# Antibody variants against a DUF551 protein

The target is a DUF551 domain-containing protein from Alphaproteobacteria, possibly a single domain of it.

Target sequence: MWQRASTAPFDRDLELAVIDADGEHALVFPCRHILNGWMNAMTRERLDVQPTHWRPWDERHQPLG

The binder is an antibody Fv, numbered sequentially along each chain.

Starting design: VH: QVQLVQSGAEVKKPGSSVKVSCKASGYTFKLFIISWVRQAPGQGLEYLGYIIPLNSQANYNDKFKGRVTITADKSTSTAYMELSSLRSEDTAVYYCARNRMDSDSNGIDVWGQGTMVTVSS VL: DVVMTQSPLSLPVTLGQPASISCRSSQSLVDVRGNTYLYWFQQRPGQSPRRLIYKASTRSSGVPDRFSGSGSGTDFTLKISRVEAEDVGVYYCMQGGRSPATFGQGTKLEIK

A model of the two together, with the target as the first chain:
Amino acid sequence: MWQRASTAPFDRDLELAVIDADGEHALVFPCRHILNGWMNAMTRERLDVQPTHWRPWDERHQPLG
Amino acid sequence: QVQLVQSGAEVKKPGSSVKVSCKASGYTFKLFIISWVRQAPGQGLEYLGYIIPLNSQANYNDKFKGRVTITADKSTSTAYMELSSLRSEDTAVYYCARNRMDSDSNGIDVWGQGTMVTVSS
Amino acid sequence: DVVMTQSPLSLPVTLGQPASISCRSSQSLVDVRGNTYLYWFQQRPGQSPRRLIYKASTRSSGVPDRFSGSGSGTDFTLKISRVEAEDVGVYYCMQGGRSPATFGQGTKLEIK
Repeated sequence: MWQRASTAPFDRDLELAVIDADGEHALVFPCRHILNGWMNAMTRERLDVQPTHWRPWDERHQPLG
Repeated sequence: QVQLVQSGAEVKKPGSSVKVSCKASGYTFKLFIISWVRQAPGQGLEYLGYIIPLNSQANYNDKFKGRVTITADKSTSTAYMELSSLRSEDTAVYYCARNRMDSDSNGIDVWGQGTMVTVSS
Repeated sequence: DVVMTQSPLSLPVTLGQPASISCRSSQSLVDVRGNTYLYWFQQRPGQSPRRLIYKASTRSSGVPDRFSGSGSGTDFTLKISRVEAEDVGVYYCMQGGRSPATFGQGTKLEIK
């Protein structure tokens, strides 16, 4: 279940999405909420994206082939 | 209108490299995956790999690991596939395709027109 | 790699008659959330492939309702209720749930 990005916690890996007129764009890697932004949890690089929604990262989440 | 336009046909010698471009338009480039697929003459489709332009993360079919490099340039909305150490069996049409970054509906939805690469001595 | 097996590989059909194409995967394509990563593509002569069906049974926008997809787990079917002349081409199933994505061999549909 997607929750609004404004409610995203700082203490866990997240699945982030941009939900817009073209549909759901869910990032296929674990992310972190950081001060003034978002980060790829694996590479620790800041993400250039404005997510609209989040949910807990599920380790069983399979990346695209 | 979503569109993927690829670079023109190439004729290459064995042992050389080829780099195919794929220019995207009509959508937010960084929010979609670009996949690469090839088709040898008279044969079926074979998946090469993909790139996530948002963070430049790429993934490759192990069959091609070491010979394929997939990159993207967000400033020009263009993805690239480079195949090195070419062999005659690499003769094929190479397609780029837009793939959804969406856990519930993953899949290729738009294809480029294809780029014929011929490898011959 | 997940092996995708199509049958038949050649499918001559009379105009207006139904057609059915089978696709079987070597592993289940359903994830723990119930999503099915099975796709059908059509490639008309001389053209790029186009997506017909995603998630096993969902028609892509602009695809006529005479095309339907069904199946579960490892066994999937694409049906065309009434074949038209424009349906000539090669049909591929694809799985996208396990890396690398893999395709069936293709089914060539021809009007006899």

The target site includes a strand carrying Glu24, His25 and Ala26, the nonpolar loop residues Leu27, Val28 and Phe29, a loop around Asp48, and the tail ending in Leu64 and Gly65. All structures and outcomes here are model predictions, with no experiment behind them.

## Variant 1

Problem: What happens on swapping heavy Phe32 to Asn in CDR-H1 and light Val32 to Asn in CDR-L1?

Solution: The pair is predicted to be harmless but brings no gain, so the start remains the running best. Heavy Phe32 rests against target His25, which Asn only grazes. Light residue 32 trades packing against target Arg60 for a hydrogen bond to Asp58. The loss and gain may cancel.

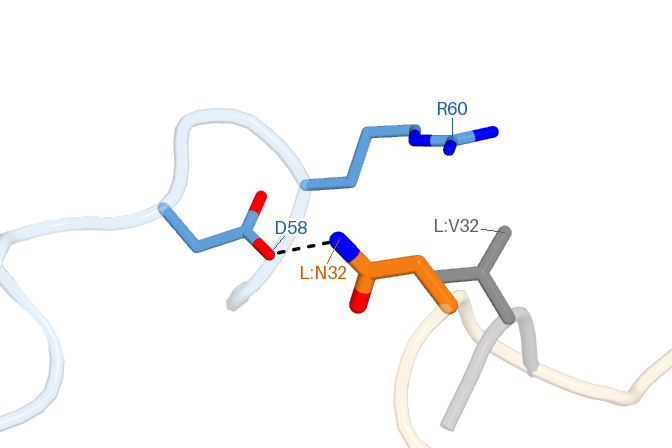
Light Val32 to Asn is shown with the old side chain gray, the new one orange, and target Asp58 and Arg60 blue. In every panel, a dashed line is a polar contact in that particular model; a bond that most other predictions lack is treated as absent in the text.

## Variant 2

Problem: How does the design fare with heavy Asn55 to Trp in CDR-H2 and heavy Met101 to Ile in CDR-H3?

Solution: The modelled interaction gets weaker, and neither swap is kept. Heavy Asn55 lies against target Phe29, while heavy Met101 pairs its backbone with target Ala26 and covers Leu27 and Val28. The variant cannot be placed reliably. Bulky Trp or branched Ile might fit poorly, but their effects cannot be separated.

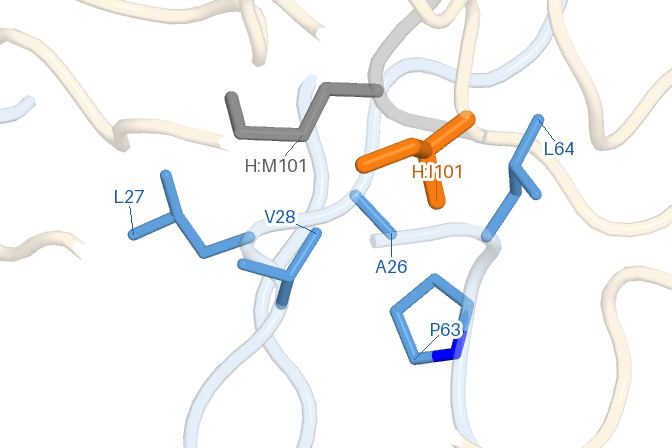
Heavy Met101 to Ile is shown with target Ala26, Leu27 and Val28.

## Variant 3

Problem: What follows from changing heavy Asp102 to Ser in CDR-H3?

Solution: This swap is predicted to be helpful and gives the new running best. Asp puts a negative charge beside the negative target Glu24, whereas neutral Ser hydrogen-bonds to it. The backbone of heavy Ser103 also gains a bond to target Glu24, and light Gly96 pairs backbones with target Gly65. Relief of charge repulsion is a likely reason for the gain.

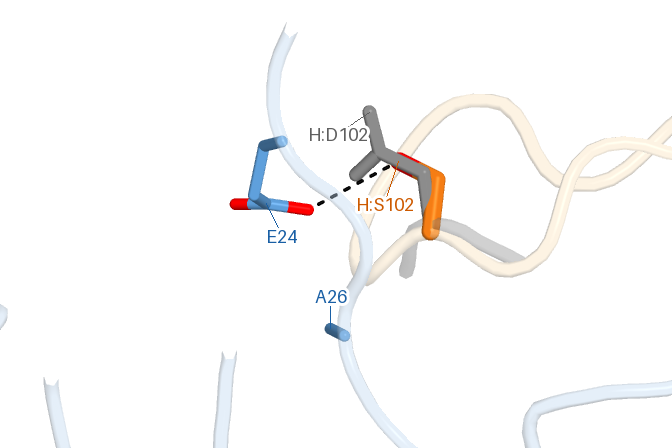
Heavy Asp102 to Ser appears with target Glu24 and Ala26.

## Variant 4

Problem: What is the effect of heavy Phe32 to Leu together with heavy Asn106 to Trp in CDR-H3?

Solution: The combination is predicted to be very harmful and is dropped. In the running best, heavy Phe32 meets target His25 and heavy Asn106 meets target Leu64. No dependable pose emerges for the variant, so lost ring packing and crowding of the target's tail are only possibilities.

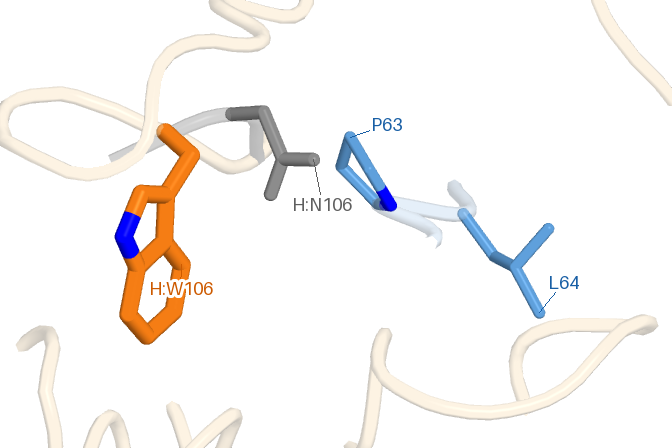
Heavy Asn106 to Trp is drawn with target Pro63 and Leu64.

## Variant 5

Problem: How does the interaction respond to heavy Leu31 to Asn in CDR-H1 and heavy Met101 to Phe?

Solution: In the model it gets much weaker, and the running best stands. Heavy Leu31 nestles against target Val18 and His25, and heavy Met101 against target Leu27 and Val28. Polar Asn and a rigid Phe ring may suit these surfaces badly, though the variant's placement is too uncertain to tell.

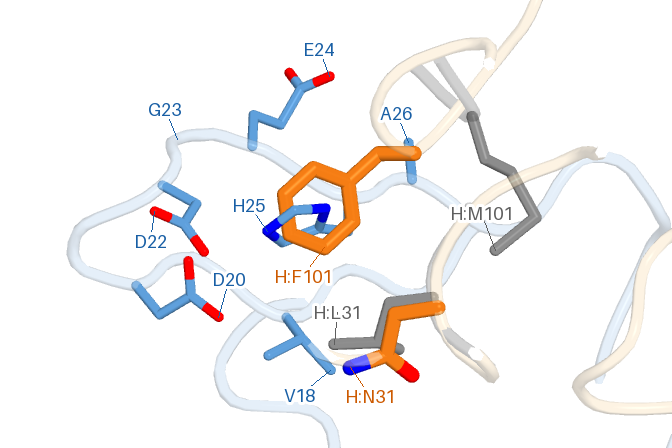
Heavy Met101 to Phe and Leu31 to Asn are overlaid on the earlier design's pose, with target Val18, His25 and Ala26.

## Variant 6

Problem: What comes of heavy Phe32 to Tyr combined with heavy Asn55 to Val?

Solution: The modelled interaction gets stronger, and both swaps carry forward. Tyr keeps an aromatic ring against target His25, and Val takes over the contact with target Phe29. A nonpolar side chain plausibly suits that phenyl ring better than an amide does, but neither swap is tested alone. The gain comes even though heavy Ile52 leaves target Phe29 and light Gly96 loses its bond to target Gly65.

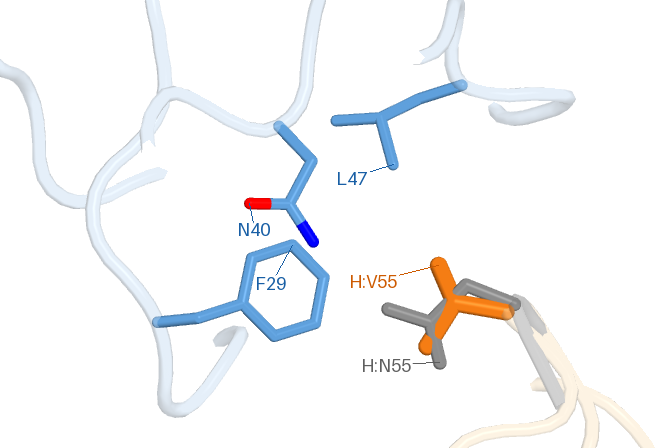
Heavy Asn55 to Val is shown with target Phe29, Asn40 and Leu47.

## Variant 7

Problem: Within CDR-H3, what do heavy Arg100 to Thr and heavy Ser102 to Ala do?

Solution: They are predicted to be harmful and are left behind. Heavy Arg100 hydrogen-bonds to the target backbone at Asp22 and Glu24, while the shorter Thr finds no lasting partner. Heavy Ser102 by now only brushes target Glu24, as does Ala. Among other shifts, heavy Lys30 loses target Asp48, and heavy Val55 replaces heavy Leu54 against target Leu27. The lost polar contacts may outweigh the new ones.

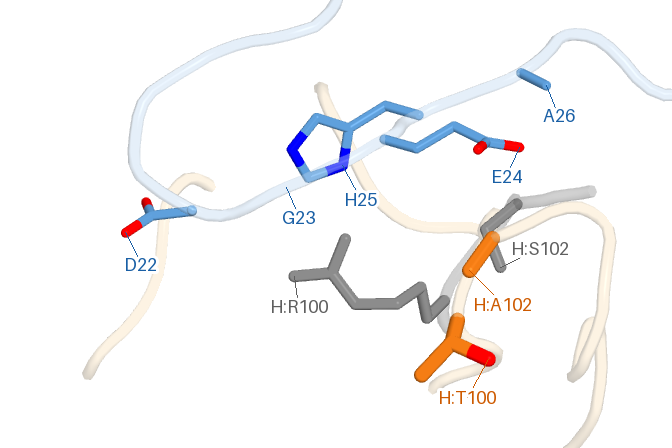
Heavy Arg100 to Thr and Ser102 to Ala appear with target Asp22 through Ala26.

## Variant 8

Problem: What results from heavy Met101 to Ile alongside light Ala101 to Gly in CDR-L3?

Solution: A much weaker modelled interaction results, so neither swap stays. Ile still meets target Val28 and reaches Pro63, but lacks Met's packing on Leu27 and its backbone bond to Ala26. Light residue 101 goes from no stable contact to skimming target Gly65. The heavy swap looks the likelier cause, although Gly could also loosen its loop.

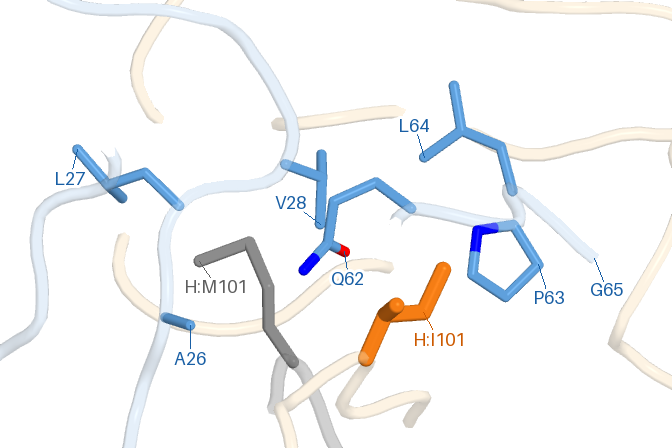
Heavy Met101 to Ile is drawn with target Ala26, Leu27, Val28 and Pro63.

## Variant 9

Problem: How do heavy Ile33 to Gly in CDR-H1 and heavy Gln57 to Glu in CDR-H2 affect the design?

Solution: Together they are predicted to be very harmful, and the running best is unchanged. Neither original residue touches the target consistently, and the variant has no trustworthy pose, so contacts do not explain the result.

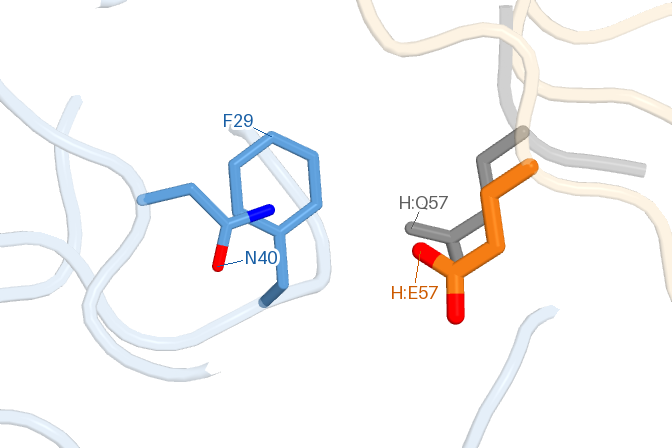
Heavy Gln57 to Glu is shown with target Phe29 and Asn40.

## Variant 10

Problem: What does heavy Lys30 to Val in CDR-H1 do on its own?

Solution: The modelled interaction gets weaker, so Lys stays. Lys forms a salt bridge with target Asp48 and hydrogen-bonds to its backbone. Short, uncharged Val can do neither and holds no steady contact, suggesting that this spot calls for reach and positive charge.

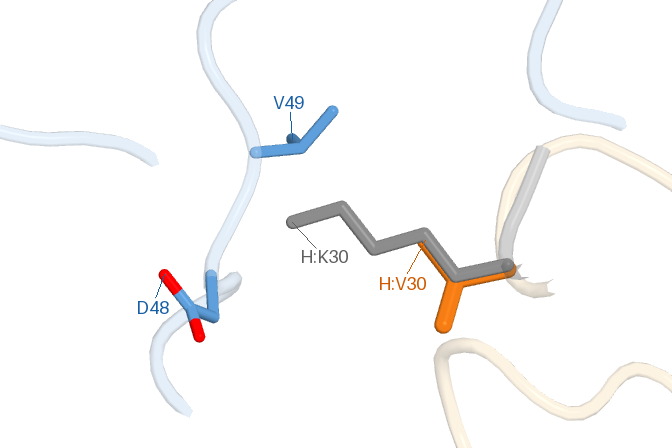
Heavy Lys30 to Val appears with target Asp48 and Val49.

## Variant 11

Problem: In CDR-L3, what is the outcome of light Gly96 to Thr with light Gly97 to Leu?

Solution: The pair is predicted to be helpful and joins the running best. Light Gly96 only skims target Leu64 and Gly65, whereas Thr makes a backbone-to-backbone hydrogen bond with Gly65. Light residue 97 has no regular target contact in either form. Replacing flexible glycines may steady the loop in a shape that meets the target's tail, though neither swap can be credited alone.

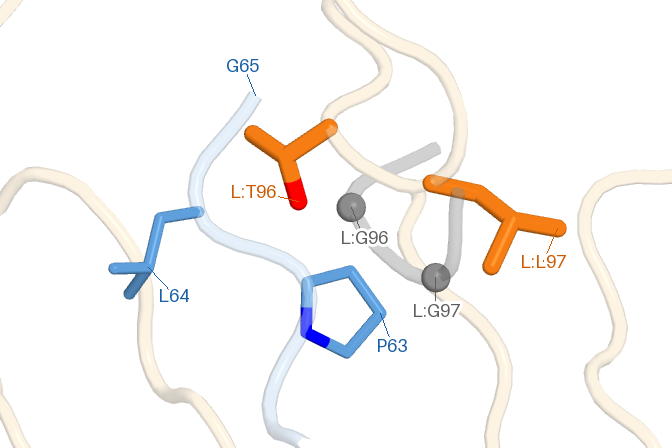
Light Gly96 to Thr and Gly97 to Leu are drawn with target Pro63, Leu64 and Gly65.

## Variant 12

Problem: How does heavy Ser103 to Asp in CDR-H3 fare?

Solution: It is predicted to be very harmful and is not kept. Ser hydrogen-bonds to target Glu24 through both backbone and side chain, while Asp has no persistent contact with the target. Repulsion between the carboxylates probably contributes, along with loss of the hydroxyl donor.

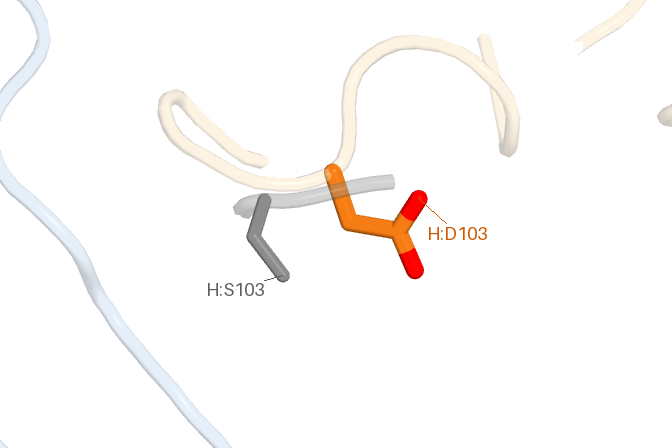
Heavy Ser103 to Asp is shown with the old binder laid onto the new pose and no target residue near enough to draw.

## Variant 13

Problem: What changes with heavy Met101 to Ser?

Solution: The modelled interaction gets much weaker, and Met remains. Ser keeps the backbone pairing with target Ala26 and adds a side-chain bond there, but gives up the packing on Leu27 and Val28. Heavy Ile33 and Ile52 now meet target Val28, apparently without making up the loss. Extra hydrogen bonding seems a poor substitute for Met's nonpolar cover.

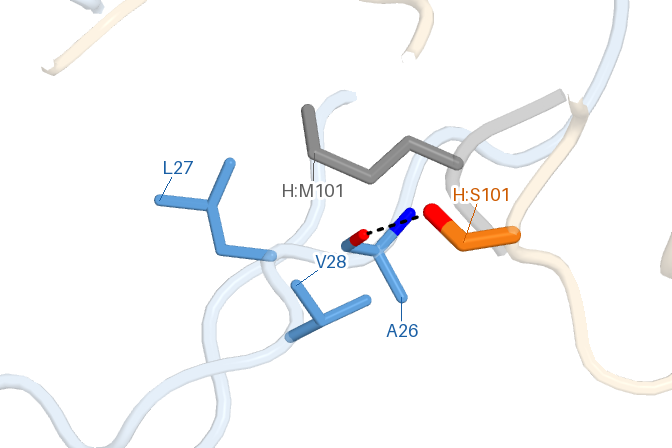
Heavy Met101 to Ser appears with target Ala26, Leu27 and Val28.

## Variant 14

Problem: What happens with heavy Ser102 to Met and heavy Ser103 to Gly?

Solution: These swaps are predicted to be very harmful, and both serines stay. Heavy Ser102 lightly touches target Glu24 and Ala26, and heavy Ser103 bonds to Glu24. Gly removes a bonding hydroxyl and Met adds bulk, but without a reliable pose either explanation is tentative.

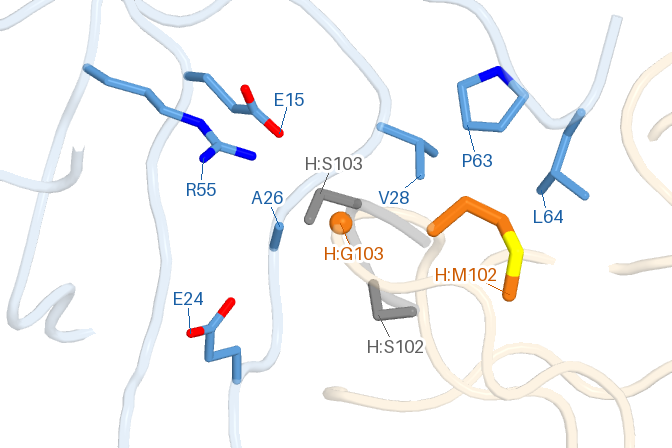
Heavy Ser102 to Met and Ser103 to Gly are shown with target Glu24, Ala26 and Arg55.

## Variant 15

Problem: What is the effect of heavy Met101 to Leu?

Solution: With Leu the modelled interaction gets much weaker, so the running best holds. Leu preserves both the backbone bond to target Ala26 and the packing on Leu27 and Val28, so its own contacts do not explain the drop. Nearby, heavy Arg100 gains contact with target His25 and heavy Ser103 loses its backbone bond to target Glu24. The branched side chain may shift the loop.

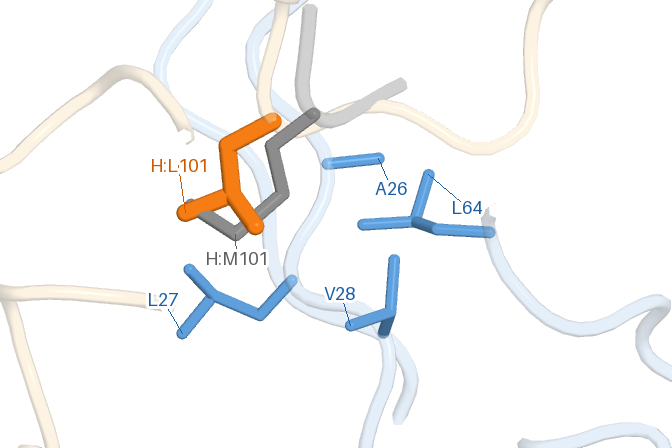
Heavy Met101 to Leu is drawn with target Ala26, Leu27, Val28 and Leu64.

## Variant 16

Problem: How does the design respond to heavy Leu54 to Lys in CDR-H2?

Solution: The swap is predicted to be very harmful and is set aside. Leu sits against the nonpolar target residues Leu27 and Val49. Burying a charge there would probably be costly, although the variant cannot be positioned with confidence.

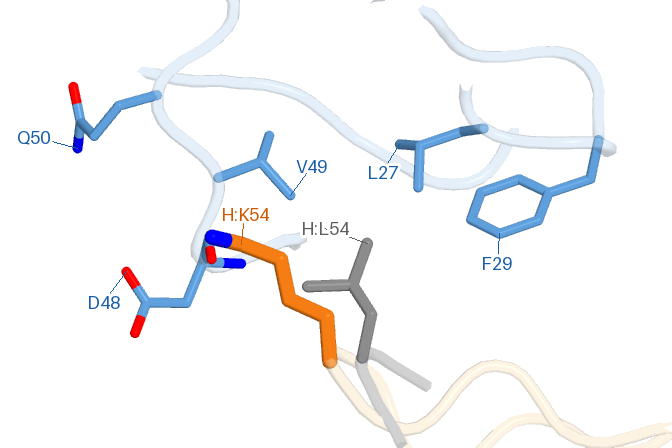
Heavy Leu54 to Lys appears with target Leu27, Phe29, Asp48 and Val49.

## Variant 17

Problem: What do heavy Lys30 to Asn and heavy Ser103 to Gln do together?

Solution: The modelled interaction gets much weaker, and neither is retained. Asn loses Lys's hold on target Asp48. Gln gives up Ser's bonds to target Glu24 and instead leans on Trp57 and His61, while heavy Tyr50 gains contact with target Gly65. The new packing seems unable to replace the polar anchors.

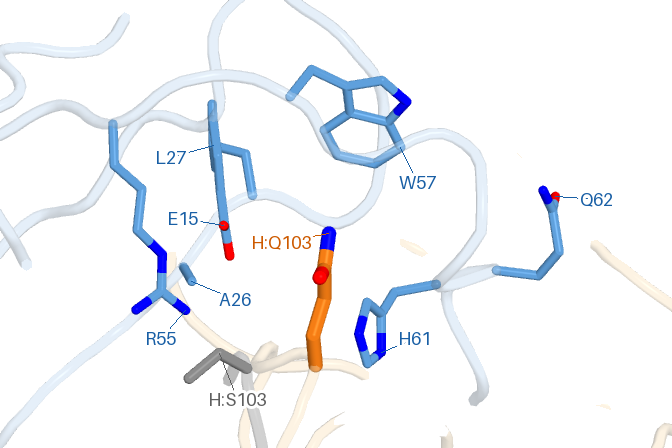
Heavy Ser103 to Gln is shown with target Arg55, Trp57 and His61.

## Variant 18

Problem: What follows from pairing heavy Lys30 to Asn with heavy Tyr32 to His?

Solution: This pairing is predicted to be very harmful and is dropped. His keeps Tyr's packing on target His25 and adds a hydrogen bond, and heavy Ser102 gains a bond to the backbone of target Glu24. Asn, however, scarcely reaches target Asp48. The missing salt bridge probably matters, as in variant 10, but His may share the blame.

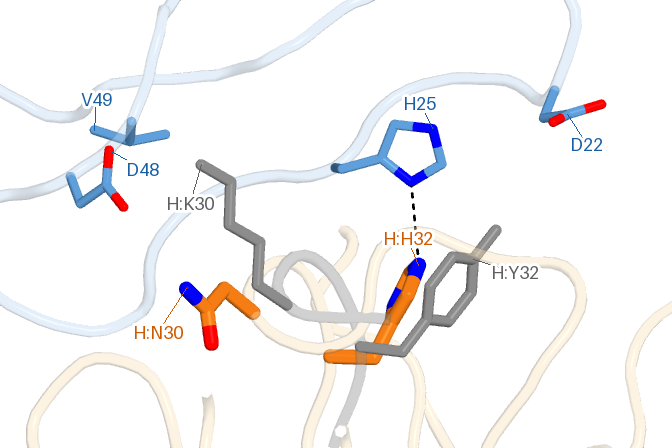
Heavy Tyr32 to His and Lys30 to Asn are drawn with target Asp22, His25, Asp48 and Val49.

## The overall best

Variant 11 is the best design, carrying heavy Phe32 to Tyr, Asn55 to Val and Asp102 to Ser, plus light Gly96 to Thr and Gly97 to Leu. Its modelled interaction is much stronger than that of the start, and its interface is predicted with moderate confidence.

Final design: VH: QVQLVQSGAEVKKPGSSVKVSCKASGYTFKLYIISWVRQAPGQGLEYLGYIIPLVSQANYNDKFKGRVTITADKSTSTAYMELSSLRSEDTAVYYCARNRMSSDSNGIDVWGQGTMVTVSS VL: DVVMTQSPLSLPVTLGQPASISCRSSQSLVDVRGNTYLYWFQQRPGQSPRRLIYKASTRSSGVPDRFSGSGSGTDFTLKISRVEAEDVGVYYCMQTLRSPATFGQGTKLEIK

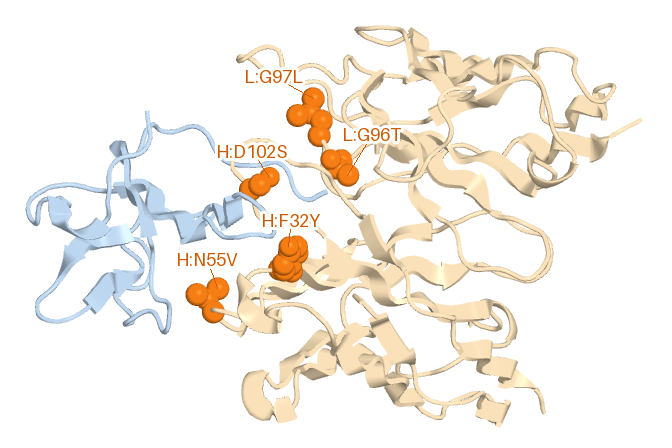
The whole final complex is shown with the target pale blue, the binder pale orange, and side chains that differ from the start as orange spheres.

## What this target wants

In CDR-H3, the predictions favor flexible, unbranched heavy Met101 over target Leu27 and Val28, with its backbone paired to Ala26. Around target Glu24 they favor hydrogen-bond donors and no negative charge, as supplied by heavy Arg100, Ser102 and Ser103.

In the other heavy loops, they favor positive Lys30 at target Asp48, Leu31 and aromatic Tyr32 at target His25, nonpolar Leu54 at target Leu27 and Val49, and Val55 at target Phe29. Light Thr96 and Leu97 accompany a backbone bond to target Gly65. Support for these light swaps, and for heavy Tyr32 and Val55, comes only in pairs.

The predictions argue against acidic residues at heavy 102 or 103, Lys at heavy 54, and removing the charge at heavy 30. They also disfavor every variant that replaces heavy Met101, even with a side chain as similar as Leu.